The starting design is a 92-residue minibinder that rests two helices and the loop between them against a helical target, small ribosomal subunit protein bS20 from Candidatus Harrisonbacteria.

Starting design: SERKAKIKRLAELLKEQEEKEKKPEEMYENPEAAKDLARQIAALARELGMKEQADELVRDMENMPPPEFPDDVFPPFGYVFIEVELAQLLNQ

Target: MITDSAKKAYRQSLRRRARNIERKTKLQKTIKGYKALVVAKKMEEAAKALPNLYAIIDKTAKVGIIKENKANRLKSRLTHLLGSKS

A model of the two together, with the target as the first chain:
Amino acid sequence: MITDSAKKAYRQSLRRRARNIERKTKLQKTIKGYKALVVAKKMEEAAKALPNLYAIIDKTAKVGIIKENKANRLKSRLTHLLGSKS
Amino acid sequence: SERKAKIKRLAELLKEQEEKEKKPEEMYENPEAAKDLARQIAALARELGMKEQADELVRDMENMPPPEFPDDVFPPFGYVFIEVELAQLLNQ
Repeated sequence: MITDSAKKAYRQSLRRRARNIERKTKLQKTIKGYKALVVAKKMEEAAKALPNLYAIIDKTAKVGIIKENKANRLKSRLTHLLGSKS
Repeated sequence: SERKAKIKRLAELLKEQEEKEKKPEEMYENPEAAKDLARQIAALARELGMKEQADELVRDMENMPPPEFPDDVFPPFGYVFIEVELAQLLNQ
């Protein structure tokens, strides 16, 4: 038998999944925007975009969509694209 | 040249990957096809000198748990780093 508590939990899980899809989409679009700036050699604009990208990556990890160590590695790799090599 | 042909082929495979990312339910239903595409991309990237980027893509793919639901599908982040290197090669 399905209780009122079970029905509420099911509805909350659907809303959580919908929010997580939105967060995944936002992360993907933000990464693609950053990539486009790097590809266009607009490194000052890319650097200005990093704080928002970090916040989105961190939020995605906080809510459990990606692991924290994966988020930290992603941030490090994205930052490295700004030309820390010769 | 052979190098130029590999660059064009890699660009074609990355375009195919980008289109598949728009349809995550298809990646969920056929995960082996998605893995095969990733391996082809990594192999070409490695041949073009992108060895670190290729290794990271394979590692990302191999360490991903299978998704429980179609809305859990999330493509590996490794593709973006190969895409940046390819764009730099095309601008030369």

All structures and effects on binding described here are computed, and none has been measured.

On binder helix 5, F77, V80, F81 and V84 cover a largely nonpolar target patch that includes L27, I31, L74, L78 and L81, while binder E83 forms a salt bridge with target K35. The binder loop runs past target I21, K24 and Q28, and helix 4 faces target R73 and R77. Each round makes replacements in the best binder so far, called the reference, and is judged against it.

Round 1. Binder E56 lies against target R73 and R77, forming a salt bridge with R73. What does E56D do?

Result: Predicted affinity is essentially unchanged, and the reference stays. D56 forms salt bridges with both arginines but no longer packs against R73, suggesting that either acid can serve here.

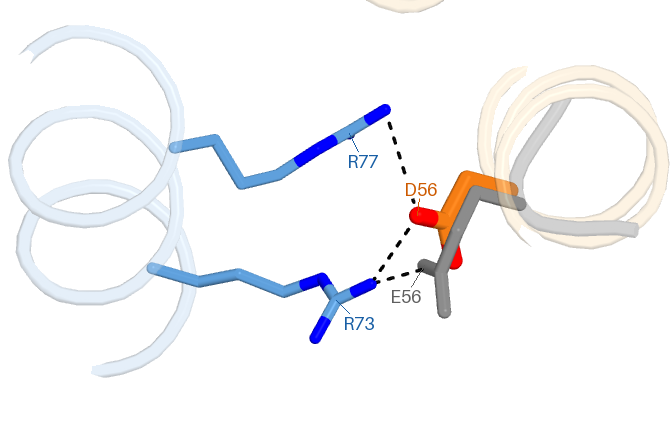
E56D beside target R73 and R77, with the old side chain gray, the new one orange and target residues blue. In every panel, a dashed line is a polar contact in that particular model; the text counts only contacts that most of the models share.

Round 2. Binder V84 touches target K35 and L81. How does V84F fare?

Result: Predicted affinity falls sharply, and no reliable binding pose emerges. The phenyl ring is probably too bulky for the space valine occupies, and V84 is kept.

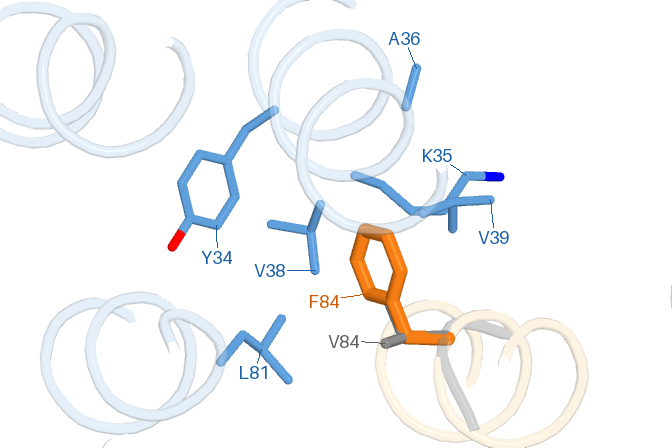
V84F overlaid on the earlier pose, near target K35, V38, V39 and L81.

Round 3. Binder M64, in the loop, only grazes target K70. What follows from M64D?

Result: Predicted affinity increases, and this design becomes the reference. D64 forms a salt bridge with K70, so the gain likely comes from turning a marginal contact into a charge pair.

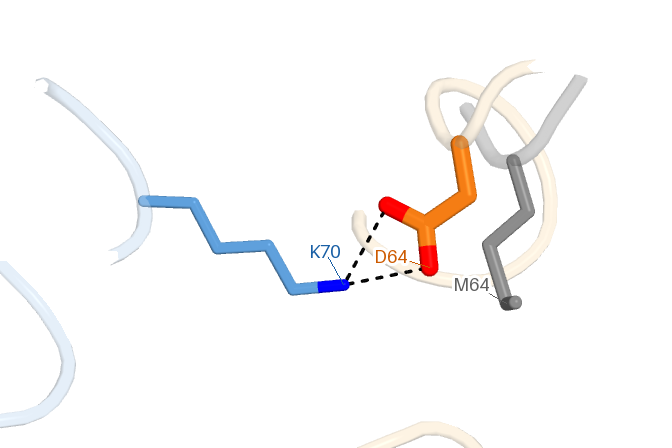
M64D beside target K70.

Round 4. Binder E56 contacts target R73 and R77, binder D72 and F74 meet target K24, and binder F81 sits among target L74, R77, L78 and L81. What is the effect of E56Q/D72E/F74Y/F81Y?

Result: The set is strongly disfavored by the calculation and is dropped, its pose uncertain. Removing a charge beside arginines and placing a hydroxyl among leucines are both plausible costs, but neither is tested alone.

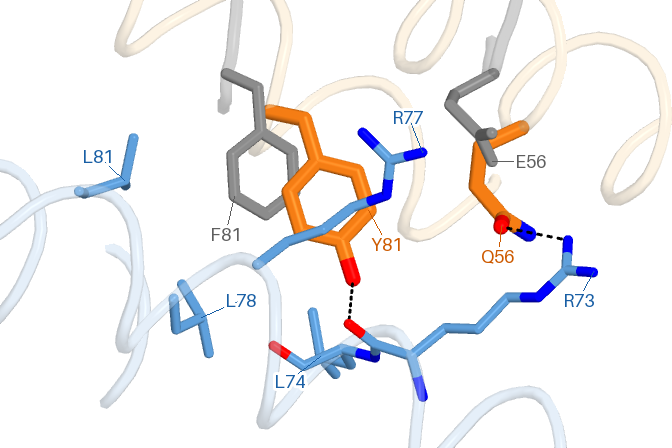
F81Y and E56Q with target R73, L74, R77, L78 and L81.

Round 5. Binder V80 rests on target I31 and K35. What happens with V80Y?

Result: Predicted affinity decreases, so the reference keeps valine. Y80 contacts target I31 and K32, and binder E83 loses its packing against target K35. In this setting, the larger ring may disturb the fit around that lysine.

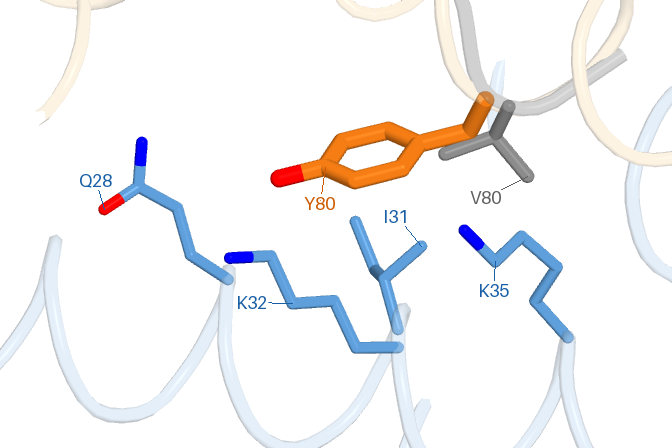
V80Y among target Q28, I31, K32 and K35.

Round 6. Binder E56 pairs with target R73, and binder D60 skims target K70 and R77. Binder D71 pairs with target R17 and touches I21, while binder V80 meets target I31 and K35. How does E56Q/D60N/D71V/V80A compare?

Result: It is predicted to destabilize the complex greatly and is set aside. The binder cannot be placed with confidence, perhaps because three acids facing a basic surface disappear while a nonpolar contact shrinks.

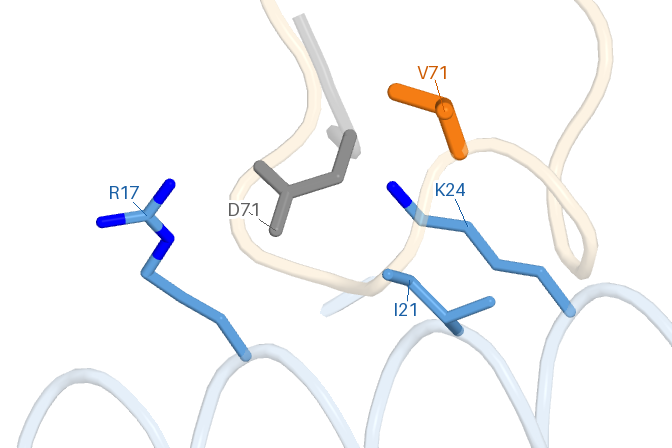
D71V overlaid on the earlier pose, with target R17, I21 and K24.

Round 7. Binder D60 brushes target K70 and R77, binder D64 pairs with K70, and binder V73 has no lasting target contact. Binder F81 covers target L74, R77, L78 and L81. What does D60W/D64L/V73W/F81D bring?

Result: Predicted affinity falls steeply, with no dependable pose, and the reference stands. Burying aspartate among leucines is likely costly, as is removing the D64 salt bridge, though the individual effects cannot be separated.

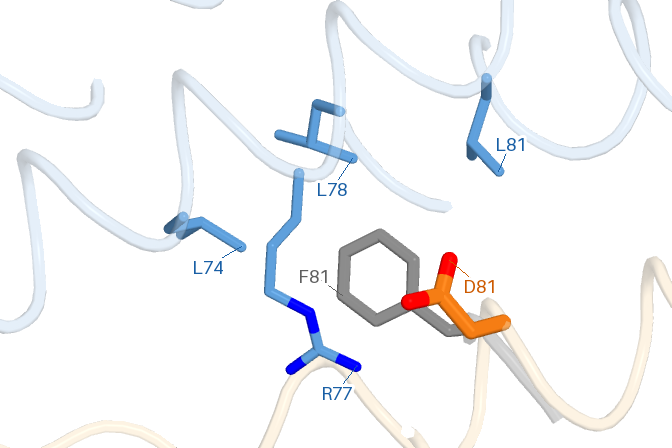
F81D overlaid on the earlier pose, among target L74, R77, L78 and L81.

Round 8. Binder D64 pairs with target K70, binder F69 leans on target R17, and binder F81 lies on the target's leucine cluster. Where does D64L/F69L/F81L lead?

Result: The combination is expected to reduce affinity greatly and is not kept. No trustworthy pose is found. Leucine cannot form the salt bridge at position 64, and it may fill the space of either aromatic ring poorly.

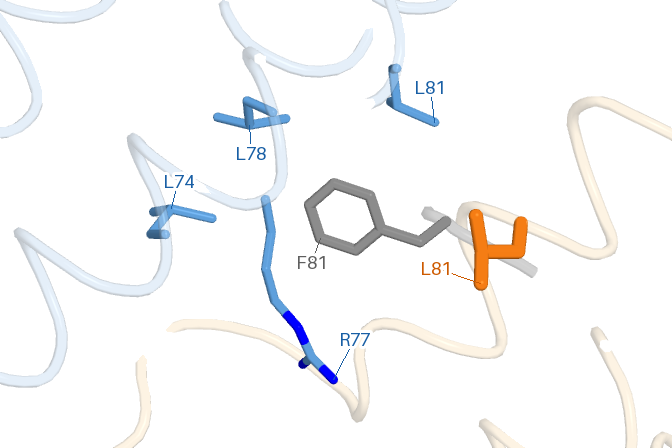
F81L with target L74, R77, L78 and L81.

Round 9. Binder V73, in the loop, makes no consistent contact with the target. What does V73L change?

Result: Predicted affinity falls, and valine stays. L73 gains a backbone hydrogen bond with target K24, while binder E83 stops packing against target K35. These contacts do not clearly explain the decline.

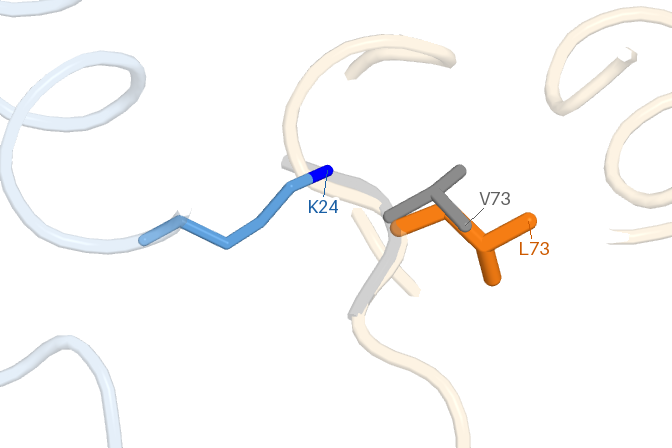
V73L near target K24.

Round 10. Binder E18 has no regular target partner, and binder Q88 just reaches target K41. Binder E56 contacts target R73 and R77, and binder V80 touches target I31 and K35. How does E18K/E56D/V80Y/Q88H fare?

Result: The set is predicted to stabilize the complex, and all four replacements enter the reference. D56 bridges both arginines, and Y80 hydrogen-bonds to target Q28 while lying against I31, K32 and K35. H88 remains peripheral, K18 sits near the like charge of target K35, and binder D71 loses contact with target I21.

Alone, E56D is neutral and V80Y is disfavored, so the gain may depend on the combination or on the other two replacements.

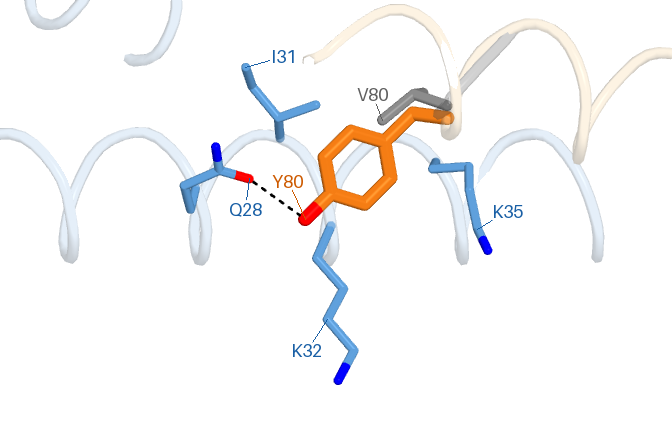
V80Y with target Q28, I31, K32 and K35.

Round 11. Binder K8 and Q53 lack persistent target contacts, while binder F69 lies against target R17 and I21. What is the effect of K8E/Q53Y/F69G?

Result: Predicted affinity rises, making this the reference. Y53 packs against target R77, G69 scarcely reaches R17, and E8 has no stable target contact. Elsewhere, binder E52 gains a salt bridge with R77, and binder D60 and E68 settle against target K70 and R17, respectively.

A more flexible loop, the new tyrosine contact and a more negative overall charge could each contribute.

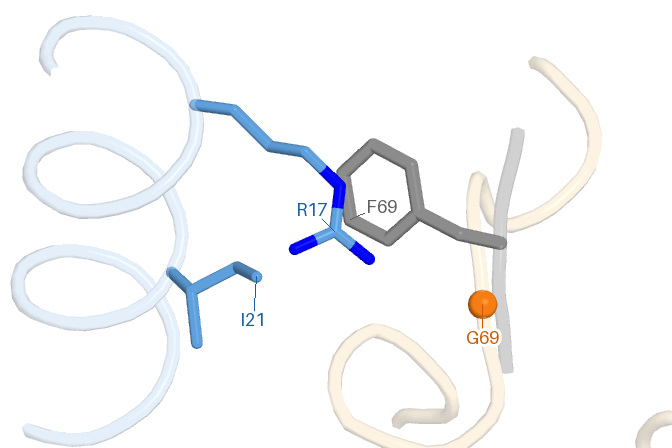
F69G near target R17 and I21.

Round 12. Binder Y80 hydrogen-bonds to target Q28 and touches I31, K32 and K35. What happens with Y80V?

Result: Predicted affinity holds about level, and the reference keeps tyrosine. V80 still touches I31 and K35, although binder D60 and V84 lose packing against target K70 and K35, respectively. The tyrosine's hydrogen bond appears dispensable.

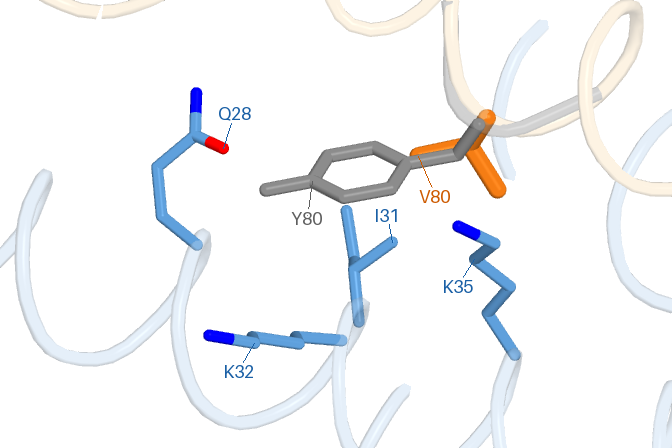
Y80V among target Q28, I31, K32 and K35.

Round 13. Binder Y53 rests on target R77. Salt bridges join binder D56 to target R73 and R77, binder D60 to target K70 and R73, and binder E68 to target R17. What does Y53K/D56K/D60E/E68D do?

Result: Predicted affinity decreases sharply, leaving no credible pose, and the set is discarded. Two lysines facing arginines probably introduce repulsion, and the altered lengths of the acids may matter too.

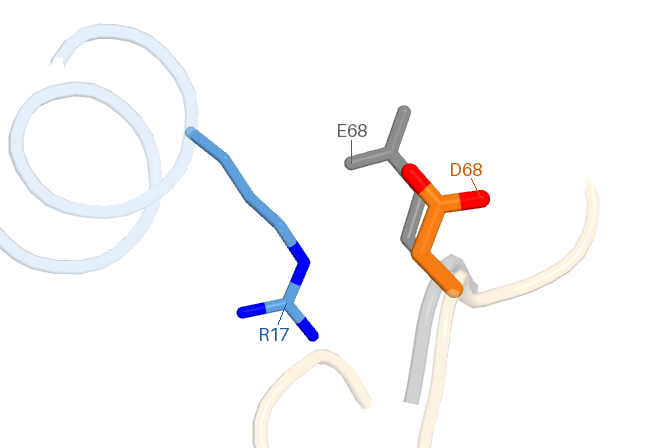
E68D overlaid on the earlier pose, beside target R17.

Round 14. Binder Y53 touches target R77, binder D56 pairs with target R73 and R77, and binder D64 pairs with target K70. Binder P75 meets target Q28 through packing and a backbone hydrogen bond. How does Y53L/D56E/D64M/P75F compare?

Result: It is heavily disfavored by the calculation, and the reference is unchanged. L53 and E56 keep their predecessors' contacts, but M64 loses K70 and F75 retains only the hydrogen bond. The pose shifts, and binder E52 and R59 stop packing against the arginines.

Undoing the salt bridge from round 3 probably accounts for part of the loss, and removing proline may also loosen the loop.

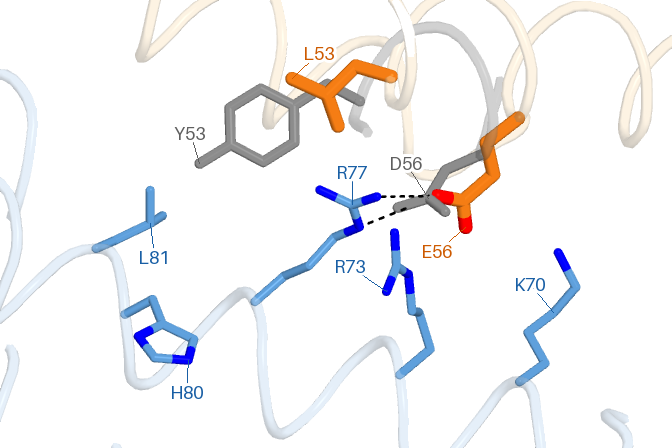
D56E and Y53L near target K70, R73, R77, H80 and L81.

Round 15. Binder E52 lies along target R77 and forms a salt bridge with it. What follows from E52K?

Result: This single replacement is expected to reduce affinity greatly, so E52 stays. K52 still touches R77, but the salt bridge is gone. Binder D60 also loses its bridge to target K70, and binder E68 its packing against target R17. The charge reversal appears to unsettle contacts well beyond its own site.

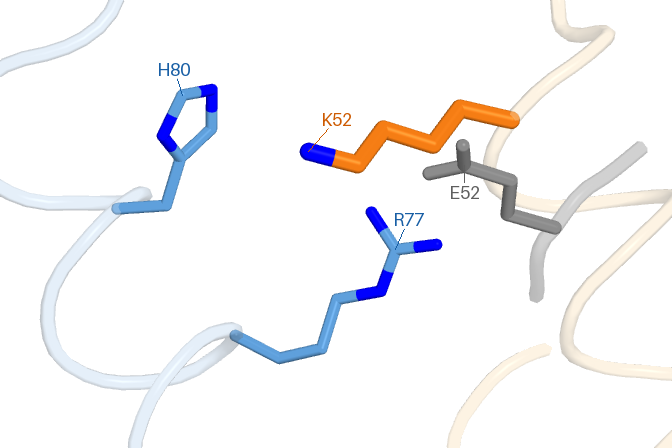
E52K beside target R77 and H80.

Round 16. Between them, binder D56 and D60 pair with target K70, R73 and R77, while binder F81 contacts target L74, R77, L78 and L81. Where does D56L/D60E/F81V lead?

Result: Predicted affinity falls far below that of the reference, which is retained. With the pose unresolved, likely causes are the missing charge at position 56 and a valine too small to cover the leucines.

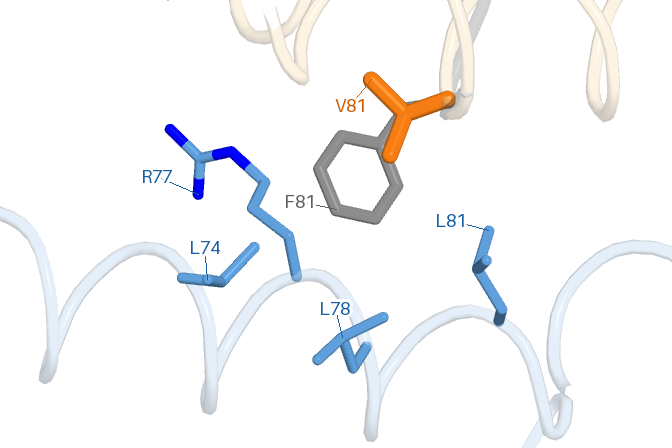
F81V overlaid on the earlier pose, among target L74, R77, L78 and L81.

Round 17. Binder E52, E68 and E83 pair with target R77, R17 and K35, respectively, and binder Y80 contacts target Q28, I31, K32 and K35. What does E52K/E68N/Y80F/E83P bring?

Result: The set is predicted to destabilize the complex severely and is not adopted. No convincing pose emerges. E52K is already costly alone, two more acids are lost, and proline may distort helix 5.

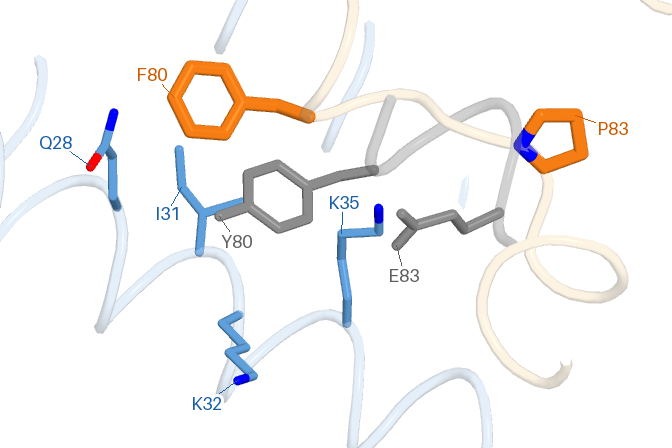
Y80F and E83P with target Q28, I31, K32 and K35.

The best design overall is the reference from round 11, which carries K8E/E18K/Q53Y/E56D/M64D/F69G/V80Y/Q88H. Its predicted affinity is far above that of the start, and its interface is modelled with confidence.

Final design: SERKAKIERLAELLKEQKEKEKKPEEMYENPEAAKDLARQIAALARELGMKEYADDLVRDMENDPPPEGPDDVFPPFGYYFIEVELAHLLNQ

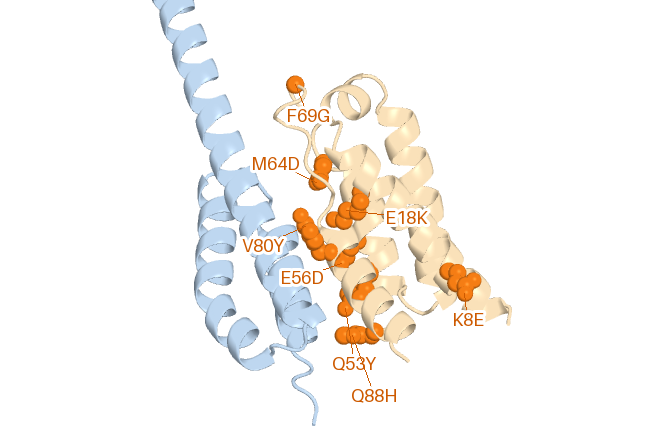
The final complex, with the target pale blue, the binder pale orange and side chains that differ from the start as orange spheres.

The predictions favor a binder with a fitted nonpolar core and acids facing the target's lysines and arginines. Binder E52, D56, D60 and D64 engage target K70, R73 and R77, with single replacements supporting the acids at 52 and 64 most directly. Position 56 accepts aspartate or glutamate. Binder E68 and D71 pair with target R17, binder D72 with target K24, and binder E83 with target K35.

In the modelled core, binder F77 and F81 lay aromatic rings on the target's leucines, position 84 favors compact valine over phenylalanine, and position 80 takes valine or, in the final setting, tyrosine. Around them, binder Y53 covers target R77, and binder F74 and P75 meet target Q28.

The calculations argue against putting lysine in place of the acids facing target R77, stripping out salt bridges, or adding bulk at binder positions 73 and 84. They also favor keeping F81, although every replacement there comes with others, so its own contribution remains an inference.